# Designing a minibinder against a bacterial DUF4846 domain-containing protein

The site on this bacterial DUF4846 domain-containing protein posed a problem of mixed chemistry. Its loops and strands set aromatic rings, prolines and other nonpolar groups right beside amides and charges of both signs. A 65-residue minibinder had to cover the oily parts while leaving the polar groups access to water or a suitable partner. All structures and binding effects described here were computed, not measured, and may be mistaken.

Target sequence: MMLHFFHTLLLIPSLILSATACQSGSGNAESDIANRDSLPSENYVSDEGYNTAWINSEGATVKDRFITPDGYQRKAYKAGEFGYFLQHLPLKKMGSEVLYYNGNVKAQNKIYVSVVNLPIGTRDLHQCADAVMRLRADYLYQQKRFKEIHFNFLSDAKPRYYTDYIKGDYSAKKYWKYMEYIFAYANTASLHDELPAVSSVRNIKIGDTFIQKGNPIGHAIIAVDMAENEQGEKLVLLAQSYMPAQEIQILNNPNDPKLSPWYKLKDGVILTPEWKFKSENLKTWKN

Starting binder sequence: MKDPKDMTKEELVDEMVKLYREGKVPLPDGITLSEMEGKLREMAEQGFKETLILLLEEFIKVAKQ

Backbone model:
């Protein structure tokens, strides 16, 4: 009787907040202090939940689509680093809608600004923490760091190595079979327990993840871009998949319509369109 | 309660909402029952019955603890 594994499934985040959270973010509280005589009418918040000043609609990657706000400079990474991989994630055409694994359109279309152009398969697997694990594994696979690809199973907290699974078959098909194996038996709870904590959002790095362990519903999101000002203050872009399994999406920021989609995090509550995290949920990669 | 696999999509959502109302499954922090119910009902309307079945099975496990 081999049914225990199916019940480690997920993880339904609190999906309902997205509609109400978006409405609360429509205020004009962030008025210009100085006379910004150099700021034309182009710098405005759209009713899509983001500021068009920070969007290059022709950009086909995270780095090329998202313009850093005034006074912030994008953190540069070398080819071969996780931050470089994340900043170069391919994006679907601006205005594309998130699809579920079955091809249906996600109804909550005002909570994100862009869709990551990566296939997710046709099974209800690629959700919340699965997207986080998928992006990490894709990076290591691209770098040919195959022996470093592993994730703990929920059942025993022990790592499952890609190289053990594939038995020398490095095909893309076998890679995806390994990822589906991970998605089936690892989740937000196992990833939460696997990854080391970050003590403050001030220490956030690109690729760090917020993970809330479920009971039974938890959620996970990942930082896919970062910018910094001269004072060392950071902005991040946040990405998620969700339940049911769906494409990875770059989130709007409901906290600050003038900065959206960029997030300026502080310790305490971290409000995103479909989930509320605490700063204590912040995790990082061991390597 | 009957087997989740034998429930309708609407029955699956009703049972999960009932477990939340009875306090047998905790809501995630900062999320109201009305907000959670709305999302579960959208899943039913979009035809994600298998997702709802698996979800209720997890709810039942939590409710037993």
């Amino acid at each position: 009787m081999m049914l225990h594994f199916f019940h480690t499934l997920l993880l339904i985040p609190s999906l309902i907040l997205s509609a109400t959270a978006c409405q609360s973010g429509s205020g004009n509280a962030e008025s210009d202090i100085a006379n910004r005589d150099s700021l034309p009418s182009e710098n405005y918040v759209s009713d899509e939940g983001y500021n068009t000043a920070w969007i290059n609609s022709e950009g086909a990657t995270v780095k090329d689509r998202f313009i850093t706000p005034d006074g912030y400079q994008r953190k540069a990474y070398k080819a071969g680093e996780f931050g470089y991989f994340l900043q170069h994630l391919p994006l679907k055409k601006m205005g594309s809608e998130v699809l579920y694994y079955n091809g249906n359109v996600k109804a909550q279309n005002k909570i994100y600004v862009s869709v990551v152009n990566l296939p997710i398969g046709t099974r209800d697997l690629h959700q919340c923490a699965d997207a986080v694990m998928r992006l990490r594994a894709d990076y290591l696979y691209q770098q040919k760091r195959f022996k470093e690809i592993h994730f703990n199973f929920l059942s025993d907290a022990k790592p499952r190595y890609y190289t053990d699974y594939i038995k020398g078959d490095y095909s893309a098909k076998k890679y995806w079979k390994y990822m589906e194996y991970i998605f089936a038996y690892a989740n937000t709870a196992s990833l939460h327990d696997e990854l080391p904590a970050v003590s403050s959002v001030r220490n956030i790095k690109i690729g760090d993840t917020f993970i809330q362990k479920g009971n039974p519903i938890g959620h996970a999101i990942i930082a896919v871009d970062m910018a910094e000002n001269e004072q060392g203050e950071k902005l991040v872009l946040l990405a998620q998949s969700y339940m049911p399994a769906q494409e990875i999406q770059i989130l709007n920021n409901p906290n600050d319509p003038k900065l959206s989609p960029w997030y300026k995090l502080k310790d305490g509550v971290i409000l995103t369109p479909e989930w509320k995290f605490k700063s204590e949920n912040l995790k990082t990669w061991k390597n | 309660m009957k087997d989740p696999k034998d429930m309708t999509k609407e029955e699956l959502v009703d049972e999960m909402v009932k477990l939340y109302r009875e306090g047998k499954v905790p809501l995630p922090d900062g999320i109201t029952l009305s907000e959670m119910e709305g999302k579960l009902r959208e899943m039913a309307e979009q035809g994600f019955k298998e997702t709802l079945i698996l979800l209720l099975e997890e709810f039942i496990k939590v409710a037993k603890q």

In the starting model, a binder loop containing P28, D29 and I31 lay near target W275 and K278. Binder M43, in helix 2, rested on target M243 and P244, while the following loop placed binder F48 against target Y100 and Y101. Helix 3 ran past target N215, P216 and I217. All mutations were in the binder, and each mutant was made from and compared with the baseline, meaning the best design at that point.

## The tyrosine patch and the strand lysine

F48Q was predicted to be detrimental to binding. The binder's phenylalanine had packed against target Y100, Y101, N102 and P244, and of these the glutamine kept only P244. The pose shifted, bringing binder P28 onto target Q212 but taking binder L55 off target M243. A polar amide was probably a poor cover for tyrosine rings, and the mutation was dropped.

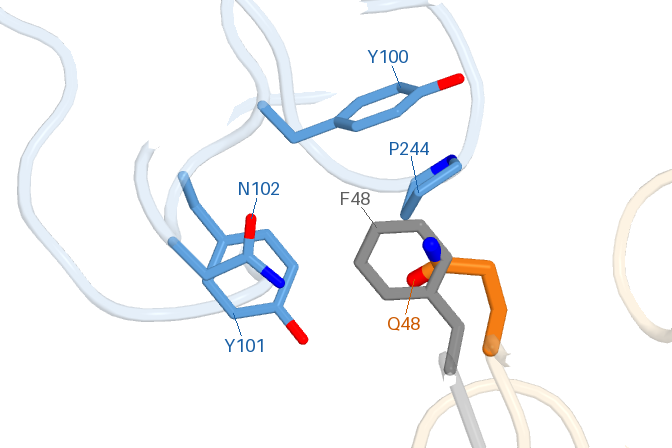
F48Q beside target Y100, Y101, N102 and P244, with the old side chain in gray, the new one in orange and target residues in blue. Each close-up shows one of several predicted models, with close polar atoms joined by dashes; the description keeps to bonds found in a majority of the models.

Versus the baseline, the D29E mutant was probably an equally good binder. The loop aspartate had formed a salt bridge with target K278. Glutamate, one methylene longer, kept that bridge and also packed against the lysine in a shifted pose. Either acid apparently could reach this flexible partner, and the baseline kept D29.

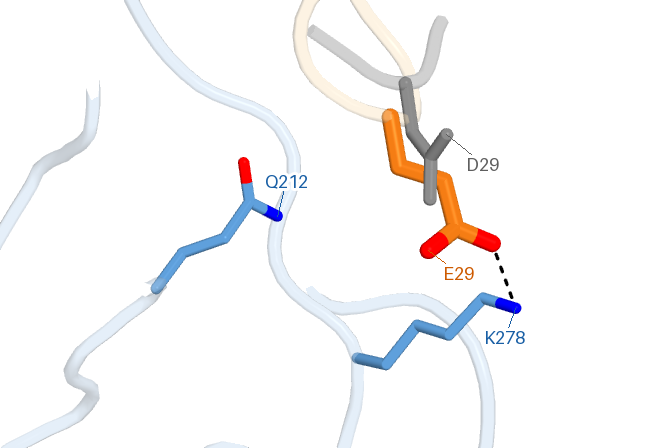
D29E with target Q212 and K278.

The computed effect of F48M on binding was favorable. Methionine retained the phenylalanine's packing on target Y100, Y101 and P244, though not on N102. As the pose shifted, binder G30 formed a hydrogen bond between its backbone and that of target K276. Binder K39 reached target M243 and also came near the like charge of target K106, while binder P28 and L55 lost their contacts with target I217 and M243, respectively.

A flexible, nonpolar side chain may have covered the tyrosines while letting the rest of the binder settle differently. F48M entered the baseline.

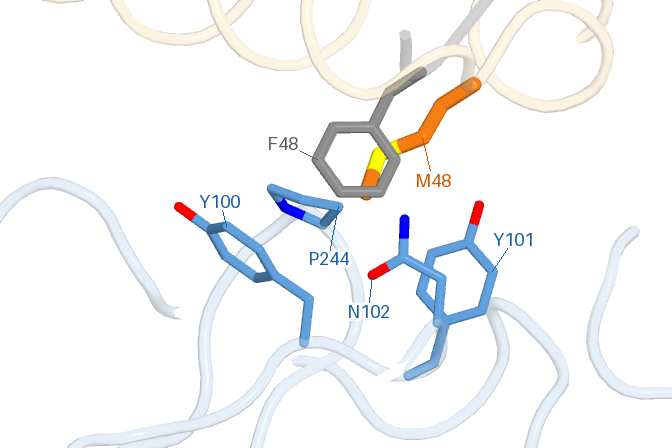
F48M with target Y100, Y101, N102 and P244.

## The central contacts and the strand edge

M43Y was evaluated next, and the prediction was strongly unfavorable. The methionine in helix 2 had lain against target M243 and P244, but with tyrosine there, the binder could not be placed on the target with any confidence. A broad, rigid ring with a hydroxyl may not have fitted where a pliable chain had. The baseline kept M43.

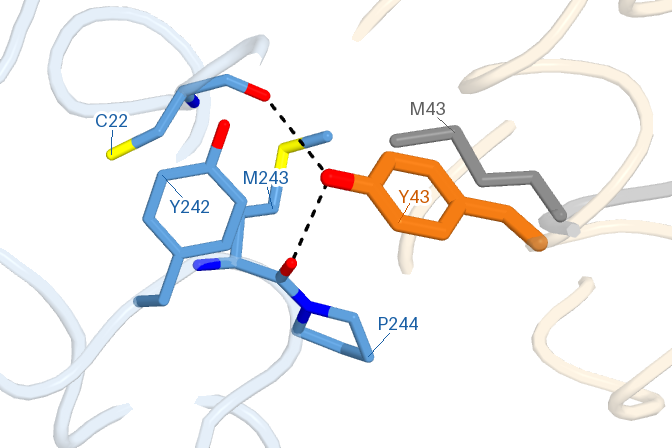
M43Y near target Y242, M243 and P244.

The Y20V/D29T/L55E mutant was expected to be far less able to bind the target. In the baseline, binder Y20 in helix 1 had only grazed target I217, D29 had paired with target K278, and L55 in helix 3 had packed on I217. The mutant gave no reliable model of the complex and was discarded. Losing a salt bridge and putting a carboxylate against a nonpolar residue were both plausible costs, but neither could be separated from the change in helix 1.

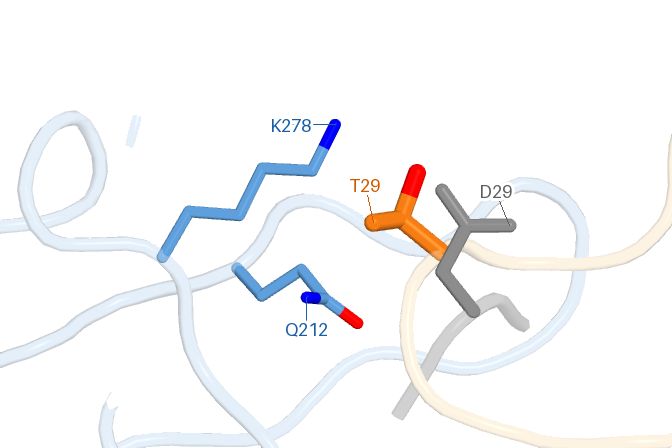
The D29T mutation with target Q212 and K278.

G30L appeared beneficial to binding in the calculations. The loop glycine had offered only its backbone hydrogen bond to target K276. Leucine kept a backbone hydrogen bond to that residue and added packing on target V269, K276 and F277, all in strands. The pose shifted, so that binder E35 formed a salt bridge with K276, D29 packed on target K278, and M36 met target W275. Binder K39 moved away from target K106 and lost its packing on target Y242 and M243.

The likely lesson was that a position already held by its backbone could gain from a side chain covering the nonpolar surface next to it. G30L was carried forward.

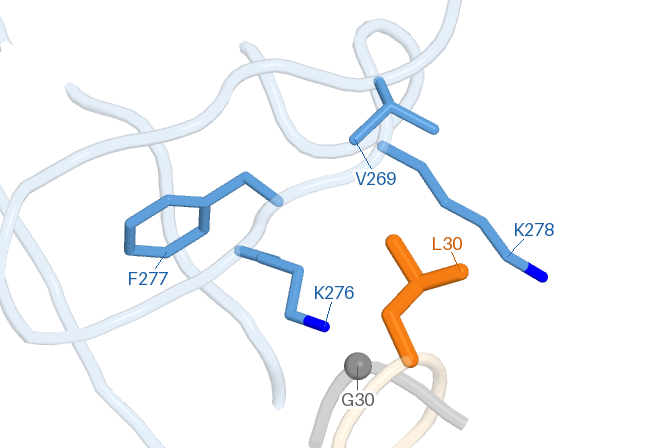
G30L with target V269, K276, F277 and K278, the old binder superimposed on the new pose.

## Polar contacts around the rim

For binding to the target, K39H was predicted to be neutral. The lysine in helix 2 had made hydrogen bonds to target Y242 and the backbone of target E274, and had packed on target W275. Histidine preserved the hydrogen bonding and packed on Y242 instead. The exchange seemed roughly even, suggesting that a full positive charge was not essential in this pose. K39 stayed.

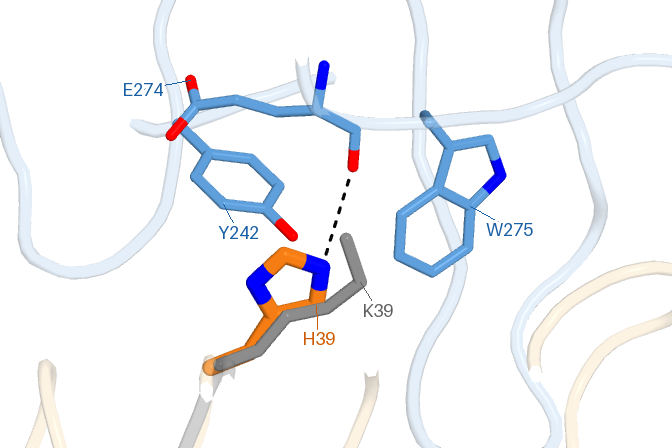
K39H with target Y242, E274 and W275.

The T51S mutant was modelled as binding about as well as the baseline. Threonine and serine at this helix 3 position each hydrogen-bonded to target D124, so the hydroxyl seemed to matter more than the methyl group. In the shifted pose, binder Q46 gained contact with target P244, while binder M48 left both P244 and Y100. The mutation was not retained.

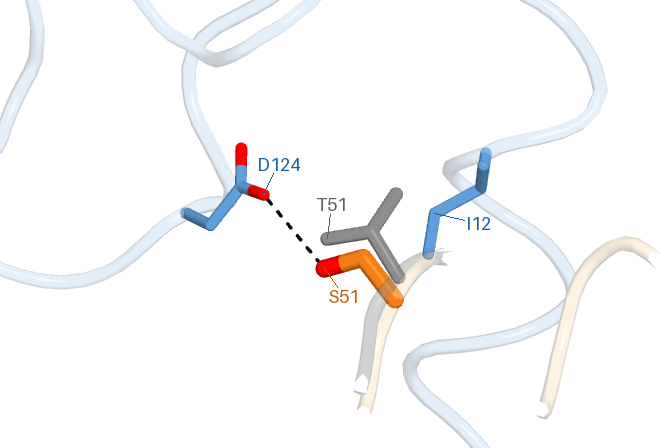
T51S with target I12 and D124, the old binder superimposed on the new pose.

D29E was tried again, now beside L30, and its computed effect on binding was negligible. Like the aspartate, the glutamate made a backbone hydrogen bond to target Q212 and both packed and formed a salt bridge with target K278. Elsewhere, binder E42 lost its packing on target Q108. With the local chemistry unchanged, the baseline again kept D29.

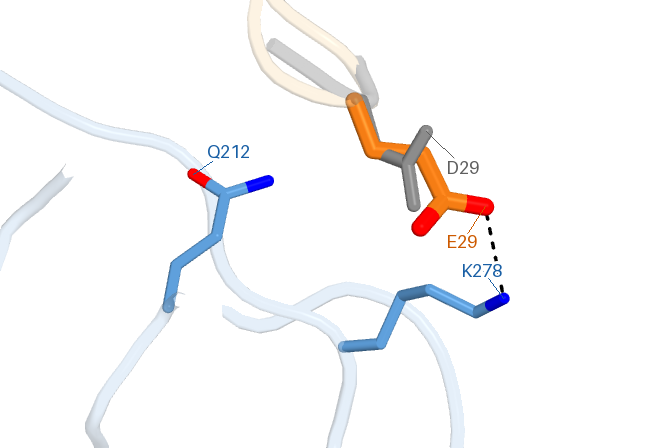
D29E in the L30 background, with target Q212 and K278.

For D29E/E45A/Q46D, the prediction came out favorable. Binder E29 repeated the aspartate's contacts, and position 45 in helix 2 had no steady target contact as either residue. Binder Q46 had simply packed on target Y100. D46 kept that packing and added a hydrogen bond to Y100, another through its own backbone to target N104, and another to the backbone of target A107.

The pose shifted as well. Binder T51 reached target P244, although binder K39 lost its hydrogen bond to target Y242 and binder E42 approached the like charge of target E274. A short carboxylate is well suited to accepting hydrogen bonds from a tyrosine hydroxyl and a backbone amide, which made Q46D a plausible contributor, but it was never tested alone. All three mutations joined the baseline.

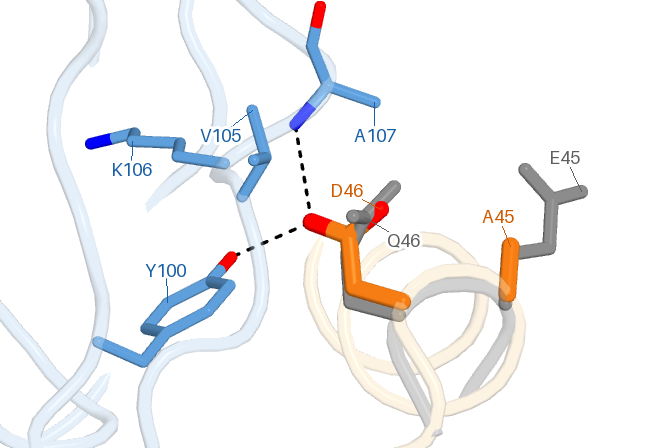
Q46D and E45A with target Y100, V105, K106 and A107, the old binder superimposed on the new pose.

## The helical face and its flanking loops

The M36L mutant was expected to be better able to bind the target. The methionine in helix 2 had packed on target I217, whereas leucine made only glancing contact with it. Elsewhere, binder T51 gained packing on target D124. These contacts did not readily explain the improvement, though leucine may have fitted the binder's own helices better. M36L was carried forward.

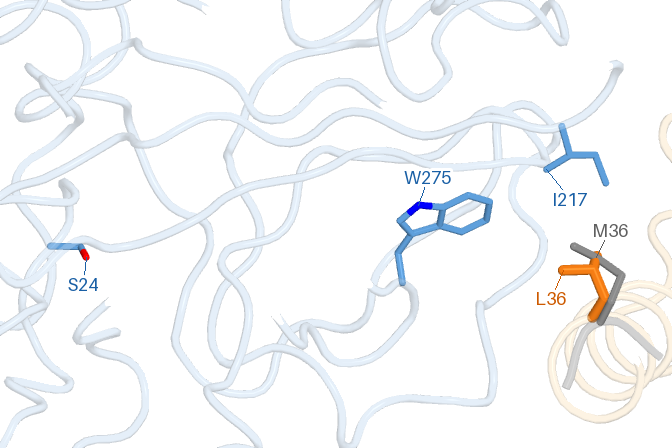
M36L with target S24, I217 and W275.

M48I/E50D/Q65M appeared strongly detrimental to predicted binding. Binder M48 had by then spread across target Y100, Y101, N102, N104 and P244, and isoleucine no longer reached the asparagines. Binder position 50 only brushed Y101 with either acid, and the terminal position 65 lost its faint contact with target N215.

In the shifted pose, binder I31 came off target W275 and K276, despite new contacts from binder P28 to target I217 and from binder K39 to target E274 and W275. The shorter, branched isoleucine may have seated the loop less well, but the other mutations could also have contributed. The mutant was set aside.

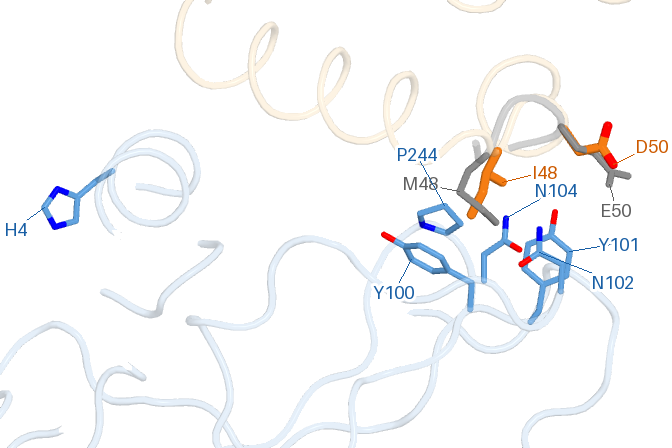
M48I and E50D with target Y100, Y101, N102, N104 and P244.

For binding to the target, K39Y/M43K/L55T was predicted to be highly detrimental. In the baseline, binder K39 had packed on target Y242 and paired with target E274, close to target K106. Binder M43 had covered target M243 and P244, and binder L55 had covered target I217 and M243. No dependable pose emerged for the mutant, and it was rejected. It removed a salt bridge and made both residues on M243 more polar, so there was no single obvious cause.

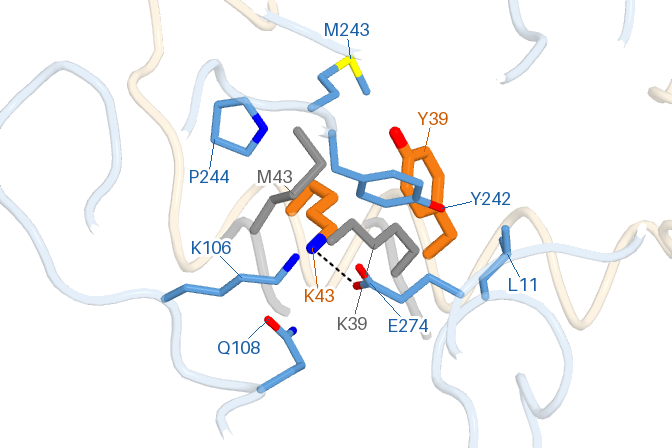
K39Y and M43K with target K106, Y242, M243, P244 and E274.

Versus the baseline, D46Y/E50L/L54V was probably a much weaker binder. Binder Y46 packed on target Y100 and N104 and hydrogen-bonded to the backbone of target V105, but lost the aspartate's hydrogen bonds to Y100, N104 and A107. In helix 3, L50 lost the glutamate's slight contact with target Y101, and V54 touched target A19, whereas L54 had lacked a steady partner.

The pose moved, with binder E42 gaining hydrogen bonds to target Y100 and Q108 and binder M48 leaving target N102 and N104. Disruption of the polar network around D46 was a reasonable explanation, though not an isolated one. None of the mutations was kept.

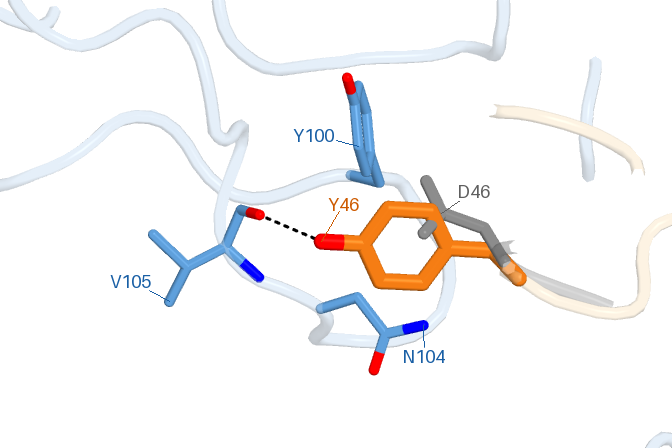
The D46Y mutation with target Y100, N104 and V105, the old binder superimposed on the new pose.

The computed effect of L36D/E58K/V62L on binding was strongly unfavorable. Binder L36 had sat at the edge of target I217, while in helix 3, E58 had packed on target P216 and V62 on target N215 and P216. The mutant's placement was too uncertain to show new contacts. An acid at a nonpolar position, a charge reversal or added bulk against the proline loop could each have been responsible. The baseline was unchanged.

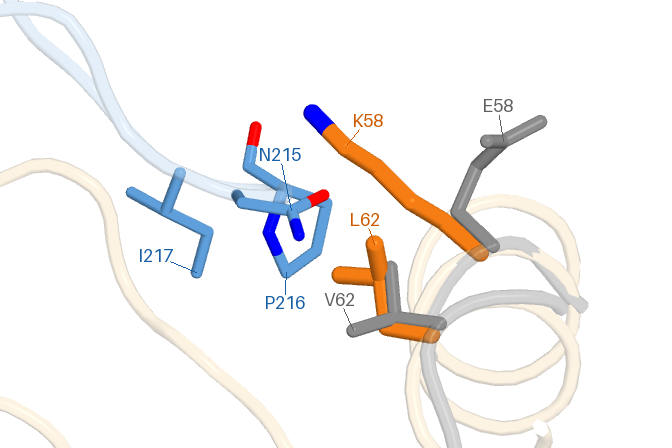
E58K and V62L with target N215, P216 and I217, the mutant superimposed on the baseline pose.

E29D/L30A/M48L was also evaluated, and the prediction was markedly unfavorable. Binder E29 had engaged target Q212 and K278, L30 had covered target V269, K276 and F277, and M48 had spanned the tyrosine patch. The mutant could not be confidently positioned and was dropped. Since the two acids had been interchangeable at position 29, suspicion fell on the smaller side chain at 30, the branched one at 48, or both.

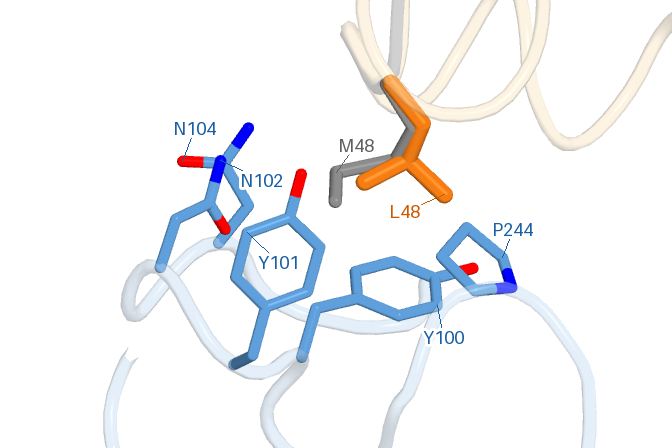
The M48L mutation with target Y100, Y101, N102, N104 and P244, the mutant superimposed on the baseline pose.

## The resulting interface

The best design overall carried D29E/G30L/M36L/E45A/Q46D/F48M. It was predicted to bind far better than the starting design, with a confidently modelled interface.

Final binder sequence: MKDPKDMTKEELVDEMVKLYREGKVPLPELITLSELEGKLREMAADGMKETLILLLEEFIKVAKQ

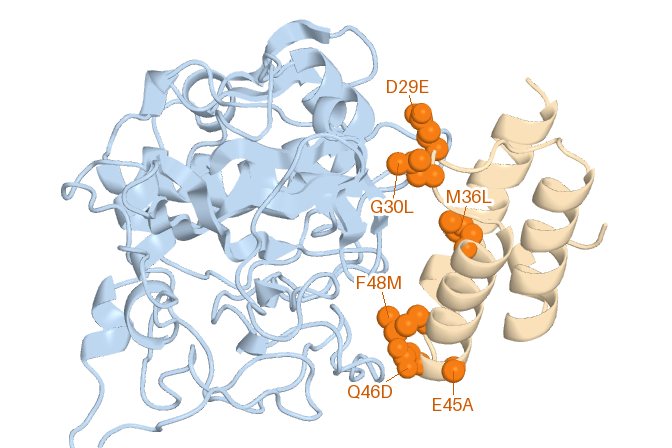
The final complex, with the target in pale blue, the binder in pale orange and side chains that differ from the start shown as orange spheres.

## What the target wanted from a binder

Along the target's strands, the predictions favored leucine at binder position 30, covering V269 and F277 while its backbone bonded to K276. Either acid served at position 29 opposite target K278, and binder I31 and E35 completed the contacts around K276. On the patch formed by target Y100, Y101 and P244, they favored methionine at position 48 over phenylalanine, and phenylalanine over glutamine. Aspartate at 46 supplied hydrogen bonds beside this patch, although its support came only from combined mutations.

Between these regions, the favored designs kept nonpolar M43, L55, F59 and V62 against the surface formed by target P216, I217, M243 and P244, with leucine preferred to methionine at 36. Threonine or serine at 51 suited target D124, and position 39 tolerated lysine or histidine.

The predictions argued most directly against tyrosine at 43 and glutamine at 48. With less certainty, because the mutations came in groups, they also discouraged charged or polar replacements at 36, 43 and 55, a small side chain at 30, a bulky ring at 46, and branched aliphatic side chains at 48.